Q: This site, on the antidote component of a bacterial toxin-antitoxin system, mixes greasy side chains with charges of both signs. How can a nanobody cover the former while satisfying the latter? I number each chain sequentially, without antibody conventions.

Target: MTDWQDRISIDPNVCHGRPCIKGTRIWVSLIVDNLAEGISEQELLAAYPQLTIEDIRAALAYAAEMTRERIIPIPAKATGA

Starting nanobody: QVQLVESGGGLVQAGGSLRLSCAASESILFVLSVGWFRQAPGPEREFVATIRILGGRTYYRNSVKGRFTISRDNAKNTVYLQMNNMKPEDTAVYYCAATNTSRYDDPAAYIYWGQGTQVTVSS

Here is the predicted structure of the unmutated complex.
Amino acid sequence: MTDWQDRISIDPNVCHGRPCIKGTRIWVSLIVDNLAEGISEQELLAAYPQLTIEDIRAALAYAAEMTRERIIPIPAKATGA
Amino acid sequence: QVQLVESGGGLVQAGGSLRLSCAASESILFVLSVGWFRQAPGPEREFVATIRILGGRTYYRNSVKGRFTISRDNAKNTVYLQMNNMKPEDTAVYYCAATNTSRYDDPAAYIYWGQGTQVTVSS
């Protein structure tokens, strides 16, 4: 279950050094953003035949780990009030 | 890596229509969204429209809603902006851009940019 490290790469020559699914140019954030928008895992697998369900799970596991490493403050207002 | 090339700009009479194309050098499925910005004389690029590549959800600047339509053809790696009922205030250089963030209306969030195409609306 904790094998997400084997499925994610961070390579400055691939995806501008952003986390992506190993062996692909698919950003972890692309997977997570689409899931958050309501795109189903089956739709993702159809659109990206390079992906497996384990890759999607790994992207979510990586995102969960990032929330444990960093706290992003919730902004009060964009206008700076 | 991704190169974007706009086409379809030109001169059009007020009330007329124009269709812009944005051709990508690689598959657009590798970005979250592609959008259009425009710059009239002045320092800032103004958000016009953005489309989510996978789900197709669209976002528009209020002043163009109902007149402009953004669409994409993922098989051709191309995004389109259909501009109808054009007005002189639509005159600008139009830029195609791509982002991997959900900040669809913030030009600072866009990673890849085209060189722009001039659109001029005469009265």

A: All structures and binding effects here are computed, not measured. In the binder's CDR1 loop, Glu26 pairs with target Arg25, while Leu29, Phe30 and Leu32 provide packing. In CDR2, Arg52 and Arg57 pair with target Glu37, and Leu54 rests on target Asn34, Ile39 and Ala47. CDR3 meets target Trp27 and His16.

Q: In the first round, is Y59L+Y112F an improvement over the starting design?

A: No, it's predicted to be on par, so the start remains the running best. Binder position 59 gives up only a glancing contact with target Glu37. Binder Phe112 keeps the ring but loses the hydrogen bond to target His16, which suggests that bond is dispensable.

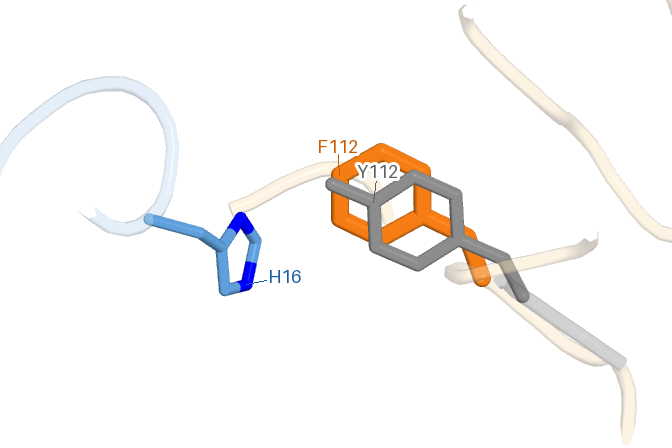
Y112F beside target His16, with the old side chain gray, the new one orange and target residues blue. Dashes in these pictures mark polar contacts in a single prediction; only those that persist from model to model count as bonds in the text.

Q: How does E26D+R57P+Y112I affect the thermodynamic favourability of binding?

A: It goes down in the prediction. Binder Asp26 keeps the salt bridge to target Arg25, but Pro57 loses the one to target Glu37, and Ile112 loses target His16. Binder Ile111 also comes off target Trp27. The cost probably lies in these losses, and proline may also constrain its loop.

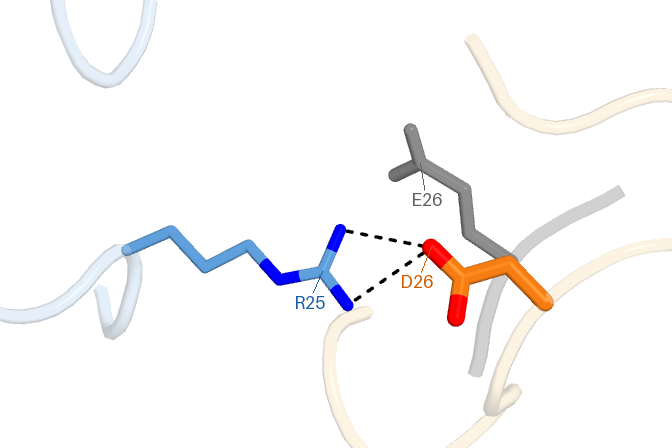
E26D beside target Arg25.

Q: Would you estimate that L29F+F30H+L54Y strengthens, weakens or preserves binding?

A: Weakens it greatly, by this estimate. In the running best, binder Leu29 lies against target Tyr48, Phe30 against target Arg25 and Ile26, and Leu54 on the patch around target Ile39. The variant has no reliable placement, so contacts cannot identify the cause.

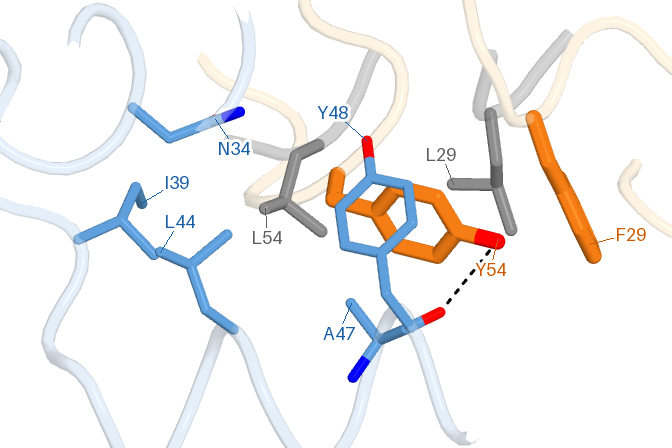
L54Y and L29F with target Asn34, Ile39, Ala47 and Tyr48.

Q: Should F30W+L54Q+R57H bind worse than the running best?

A: Yes, far worse by prediction, and its position on the target is uncertain. The binder gains bulk at 30, turns polar at 54 and loses an arginine that pairs with target Glu37. Any of these might contribute.

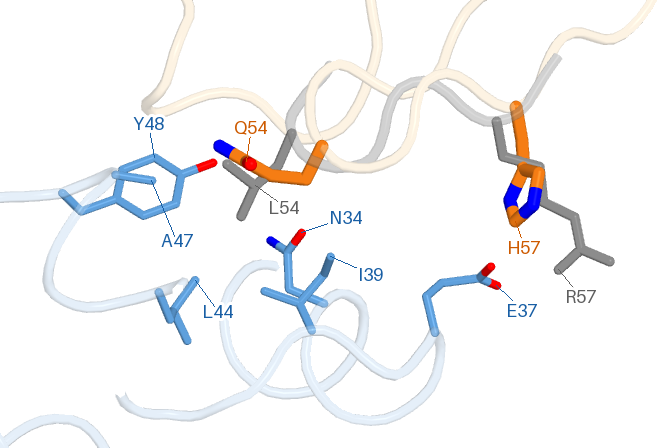
L54Q and R57H with target Asn34, Glu37, Ile39 and Ala47.

Q: What's the predicted effect of L54P+N100S?

A: Neutral, so neither is kept. Binder Pro54 leaves target Asn34 and Ile39 to sit on Ala47 and Tyr48, and binder Ser100 still meets target Trp27. Binder Leu29 comes off target Tyr48 and binder Leu32 off target Asp33, but new hydrogen bonds to target Gln50, Tyr48 and Asn34 may compensate.

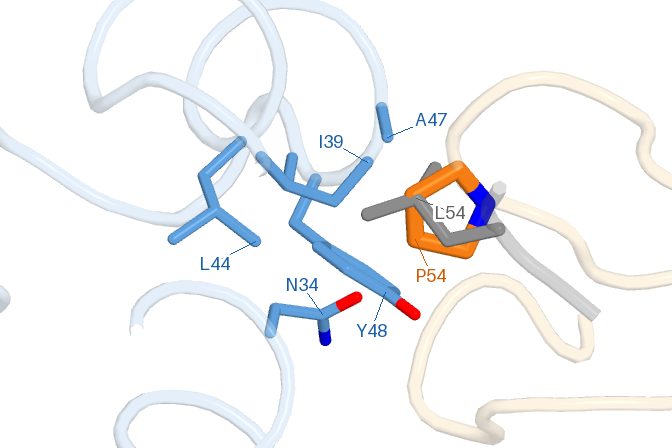
L54P with target Ile39, Ala47 and Tyr48.

Q: Does E26D+F30Y+R52K improve on the running best?

A: No, it computes as level, and the start stays. Binder Asp26 and Lys52 conserve their charges and salt bridges. Binder Tyr30 keeps the old packing and adds a hydrogen bond to target Gln50, without evident net benefit.

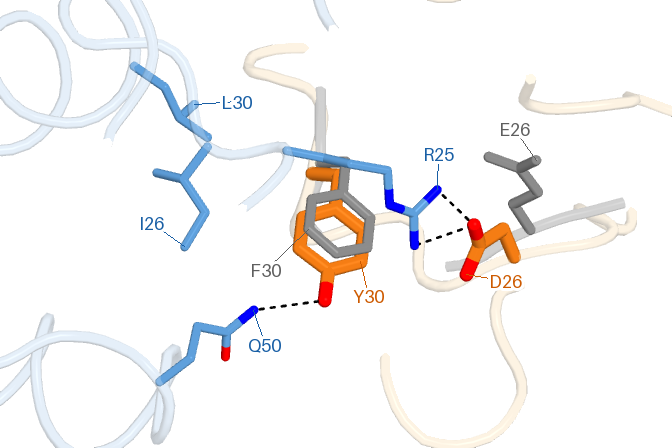
F30Y and E26D with target Arg25, Ile26 and Gln50.

Q: What happens to the favourability of binding with L54T+N100D?

A: It is predicted to fall steeply, and the variant cannot be placed with confidence. Threonine offers less nonpolar surface than binder Leu54 to target Ile39 and Ala47, while aspartate puts a charge where binder Asn100 meets target Trp27. Either could be costly.

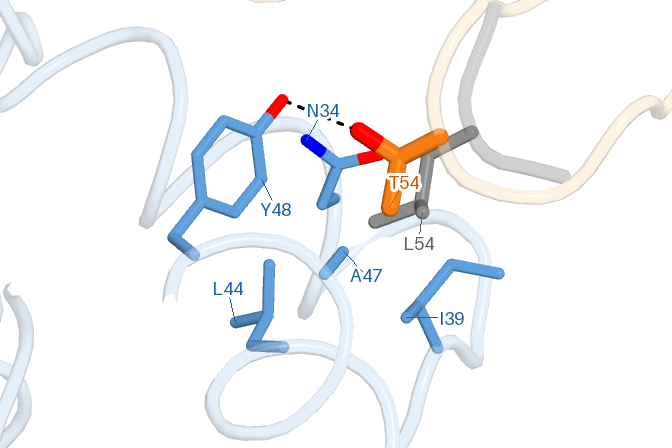
L54T with target Asn34, Ile39 and Ala47.

Q: Does L32F+S102T strengthen, weaken or preserve binding?

A: Strengthens it, by prediction, making this the running best. Binder Leu32 touches Leu30 and Asp33 on a target helix, and Phe32 extends to that helix's Asn34 and Glu37 too. Binder Thr102, like the serine, only grazes target Asp33. The broad ring is the likelier cause, though neither replacement appears alone.

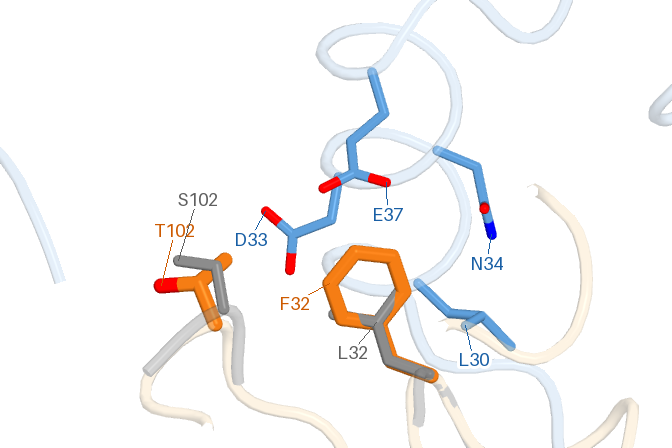
L32F and S102T with target Leu30, Asp33, Asn34 and Glu37.

Q: Should F30A+F32Y bind worse than this new running best?

A: Yes, it is expected to be worse. Binder Tyr32 keeps the ring's contacts and adds hydrogen bonds to target Glu37 and the backbone of target Asp33. Binder Ala30, however, no longer reaches target Arg25 and Ile26. The lost packing may outweigh the new bonds, or the hydroxyl may gain little by trading water for protein partners.

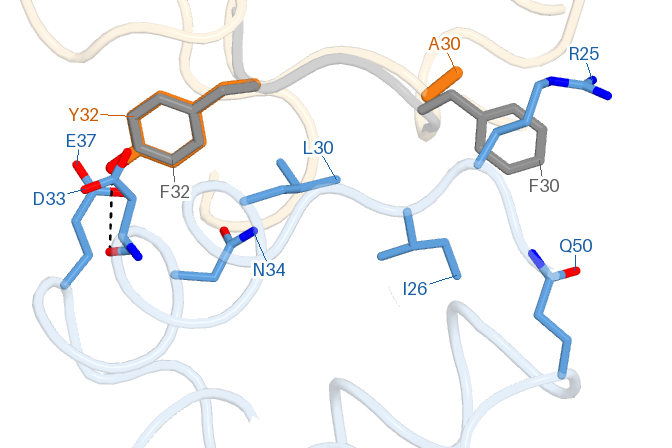
F32Y and F30A with target Arg25, Ile26, Asp33 and Glu37.

Q: What does F32S+R57K+Y112N do to binding?

A: Negative, and strongly so in the prediction. Binder Ser32 merely brushes target Leu30, and neither Lys57 nor Asn112 holds a lasting contact. Binder Arg52 trades its salt bridge for a hydrogen bond to target Asn34, and binder Ile111 leaves target Trp27. Replacing two rings with small polar groups probably uncovers too much surface.

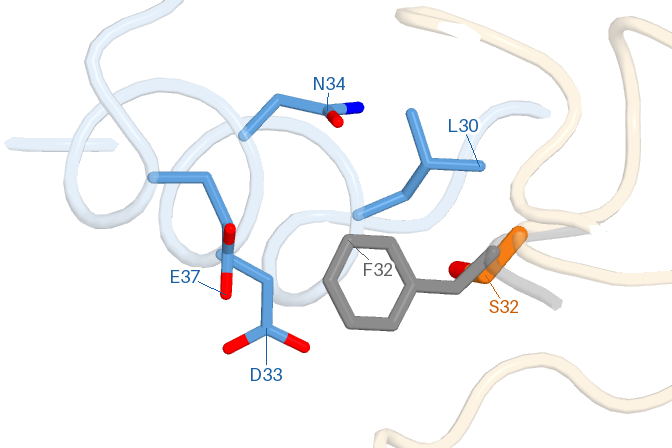
F32S with target Leu30, Asp33, Asn34 and Glu37.

Q: Is F30Y+R52D+L54M an improvement?

A: No, it's a predicted step backward. Binder Tyr30 again bonds to target Gln50, and binder Met54 adds target Glu43 and Leu44 to the leucine's contacts. But binder Asp52 puts a negative charge beside target Glu37 in place of a salt bridge, so repulsion is the most plausible cause.

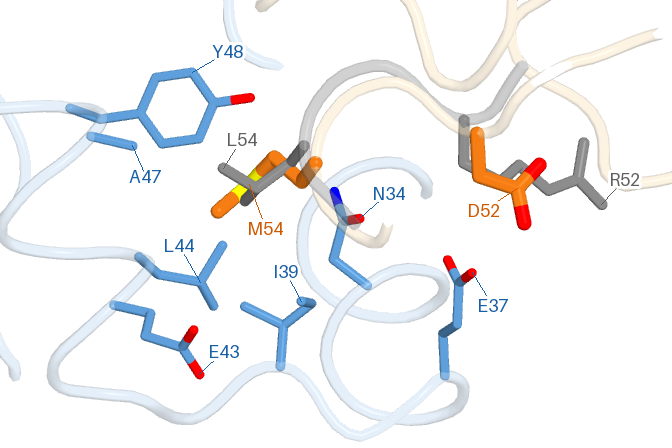
L54M and R52D with target Glu37, Ile39, Glu43 and Leu44.

Q: How is the favourability of binding affected by F30L+I111L?

A: It goes up, as computed, and both replacements join the running best. Binder Leu30 stays on target Arg25 but gives up target Ile26, while binder Leu111 lies against target Trp27 as the isoleucine does. The contacts don't explain the gain.

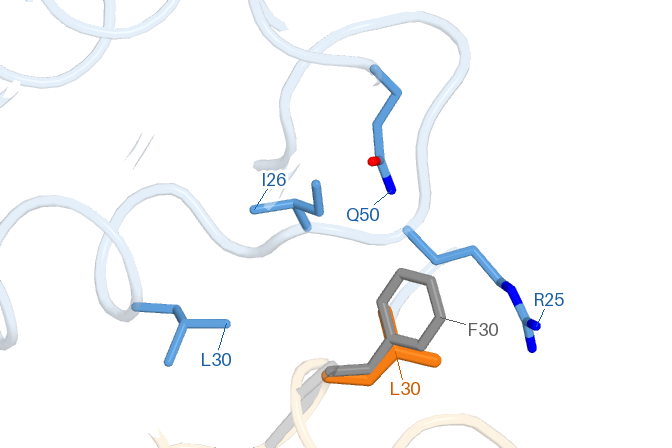
F30L with target Arg25, Ile26, Leu30 and Gln50.

Q: What is your best estimate for L30E+T102H?

A: It weakens predicted binding sharply. Binder Glu30 touches target Arg25 without forming a salt bridge, and binder Glu26 loses its own bridge to that arginine. Binder His102 only skims target Asp33 and Glu37, whereas Thr102 in the running best now rests on Asp33. A second acid may disturb the existing charge pair, though the histidine could share the blame.

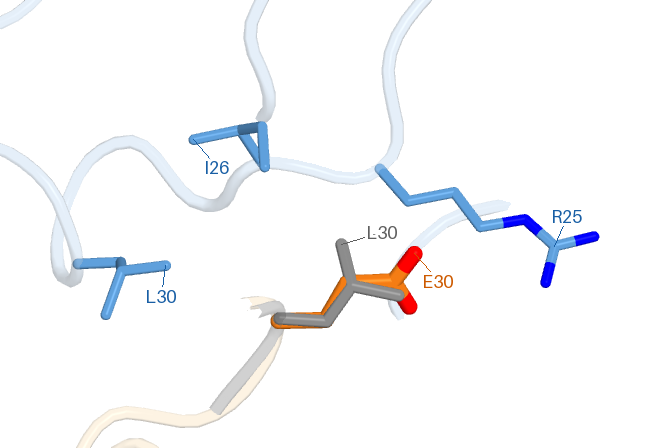
L30E with target Arg25, Ile26 and Leu30.

Q: Should V31W+R52Q+T101S bind worse than the running best?

A: No, it is predicted to bind better, and all three are carried forward. Binder Gln52 stays against target Glu37 without the salt bridge, which binder Arg57 now supplies. Binder Trp31, like the valine, only grazes target Leu30, and binder position 101 stays clear of the target. One arginine may be enough for this glutamate, but the gain cannot be assigned to any single replacement.

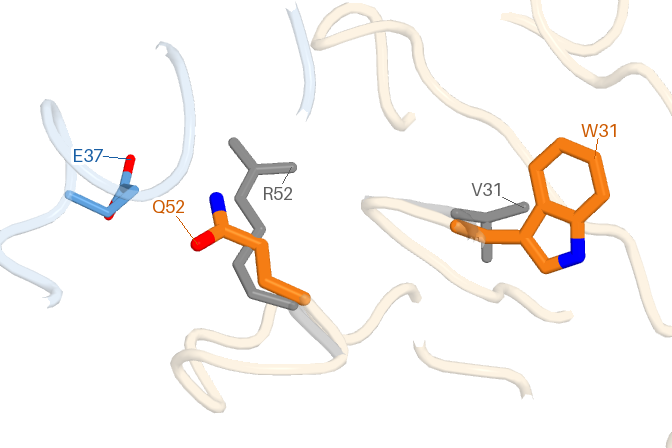
R52Q and V31W with target Glu37.

Q: What's the effect of E26A+L54T+R57L, briefly?

A: Very negative, by prediction, with no dependable placement. The binder loses the partners of target Arg25 and Glu37 together, along with the leucine covering target Ile39. Both variants with Thr54 fare badly, though each carries other replacements.

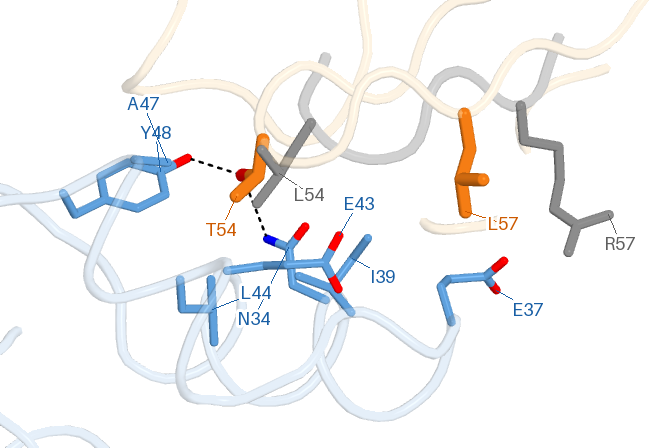
L54T and R57L with target Asn34, Glu37, Ile39 and Ala47.

Q: Does L30W+L54Y improve on the running best?

A: No, it's modelled as a large step backward. Big rings replace the binder leucines that meet target Arg25 and the patch around target Ile39. Crowding is a reasonable guess, but the complex is too uncertain to show it.

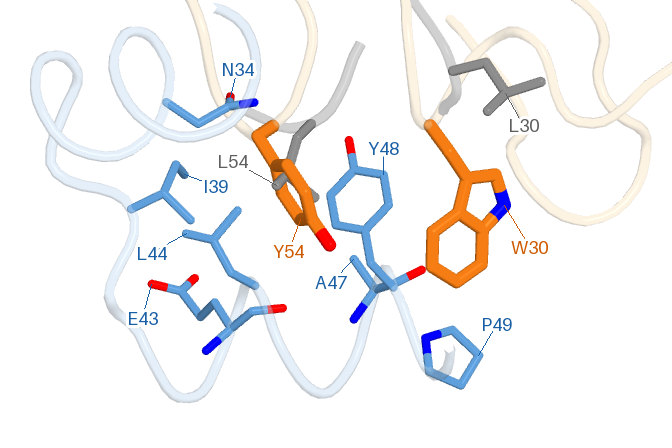
L54Y and L30W, laid onto the earlier design's pose, with target Asn34, Ile39, Ala47 and Tyr48.

Q: How does L29S+F32K+Y112R change the favourability of binding?

A: It drops a long way in the prediction. Binder Ser29 retains the packing and backbone hydrogen bond with target Tyr48. Binder Lys32 forms a salt bridge to target Glu37 but abandons target Leu30 and Asn34, while binder Gln52 and Arg57 lose their hold on that glutamate. Binder Arg112 also loses target His16. The new charge pair seems only to displace an existing one, at the price of the ring's packing.

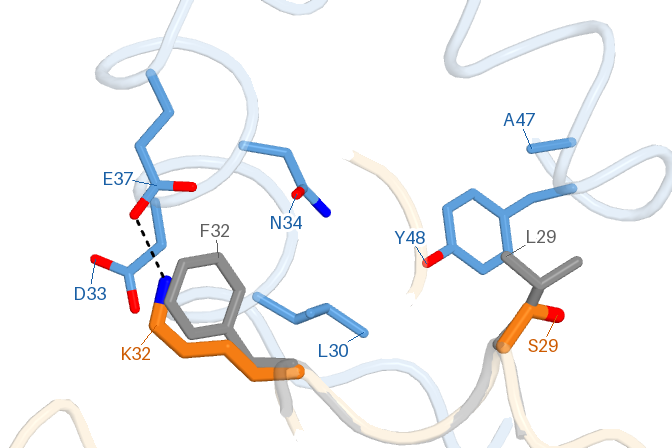
F32K and L29S with target Leu30, Asp33, Glu37 and Tyr48.

Q: Would F32I+L54F strengthen, weaken or preserve binding?

A: Weaken it greatly, by this estimate. Binder Phe54 adds target Glu43, Leu44 and Tyr48 to the leucine's contacts, but binder Ile32 keeps only target Asp33, and binder Gln52 comes off target Glu37. Either the extra contact cannot repay the loss along the helix, or the ring at 54 is itself a poor fit.

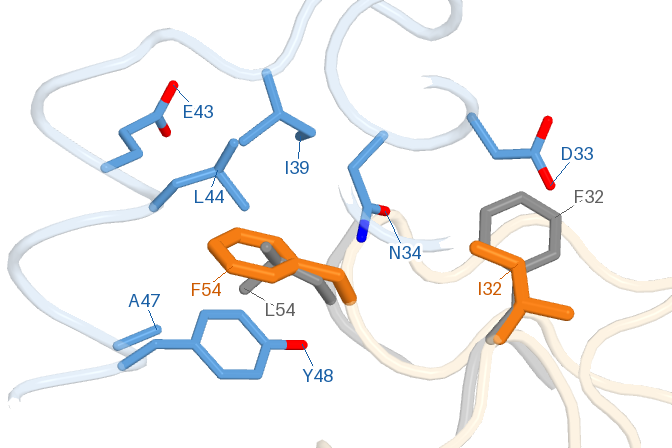
L54F and F32I with target Asp33, Ile39, Leu44 and Tyr48.

Q: Should F32V+Y112V bind worse than the running best?

A: Yes, far worse, as computed. Binder Val32 reaches only Leu30 of the target helix, and binder Val112 loses target His16. A short, branched side chain apparently cannot span what a ring covers, although this round doesn't separate the two positions.

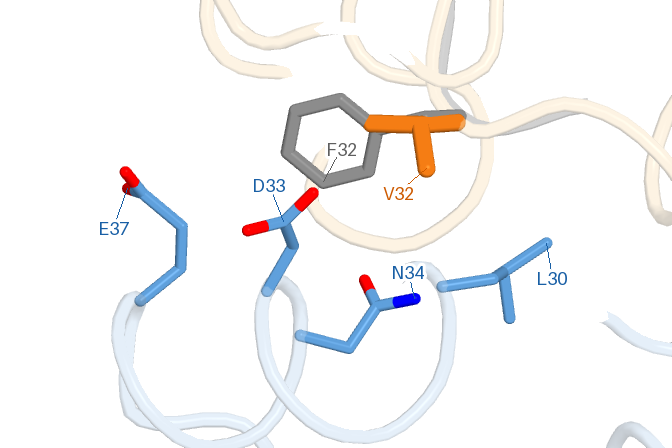
F32V with target Leu30, Asp33, Asn34 and Glu37.

Q: Which design is best overall?

A: The one carrying F30L+V31W+L32F+R52Q+T101S+S102T+I111L. It is predicted to bind far better than the start, with a confidently modelled interface.

Final nanobody: QVQLVESGGGLVQAGGSLRLSCAASESILLWFSVGWFRQAPGPEREFVATIQILGGRTYYRNSVKGRFTISRDNAKNTVYLQMNNMKPEDTAVYYCAATNSTRYDDPAAYLYWGQGTQVTVSS

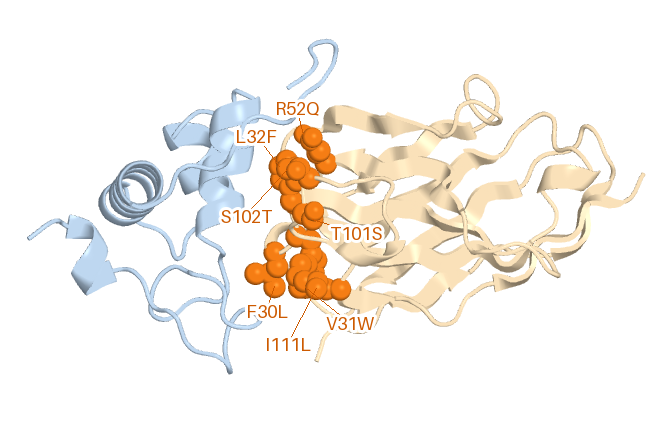
The whole final complex, with the target pale blue, the binder pale orange and side chains that differ from the start as orange spheres.

Q: So what does this target want from a binder?

A: The predictions favour nonpolar cover with a few matched charges. Binder Phe32 spans the target helix from Leu30 to Glu37, and binder leucines at 29, 30, 54 and 111 meet target Tyr48, Arg25, Ile39 and Trp27 respectively. An acid at binder 26 pairs with target Arg25, and binder Arg57 pairs with target Glu37, alongside a neutral Gln52. At binder 112, the ring seems to matter more than its hydrogen bond to target His16.

They disfavour small, beta-branched or charged side chains at binder 32, acids at 30 or 52, and losing the ring at 112. Variants with aromatic or polar residues at 54 also fare badly, though proline is tolerated there. Every round combines replacements, so each of these preferences is an inference.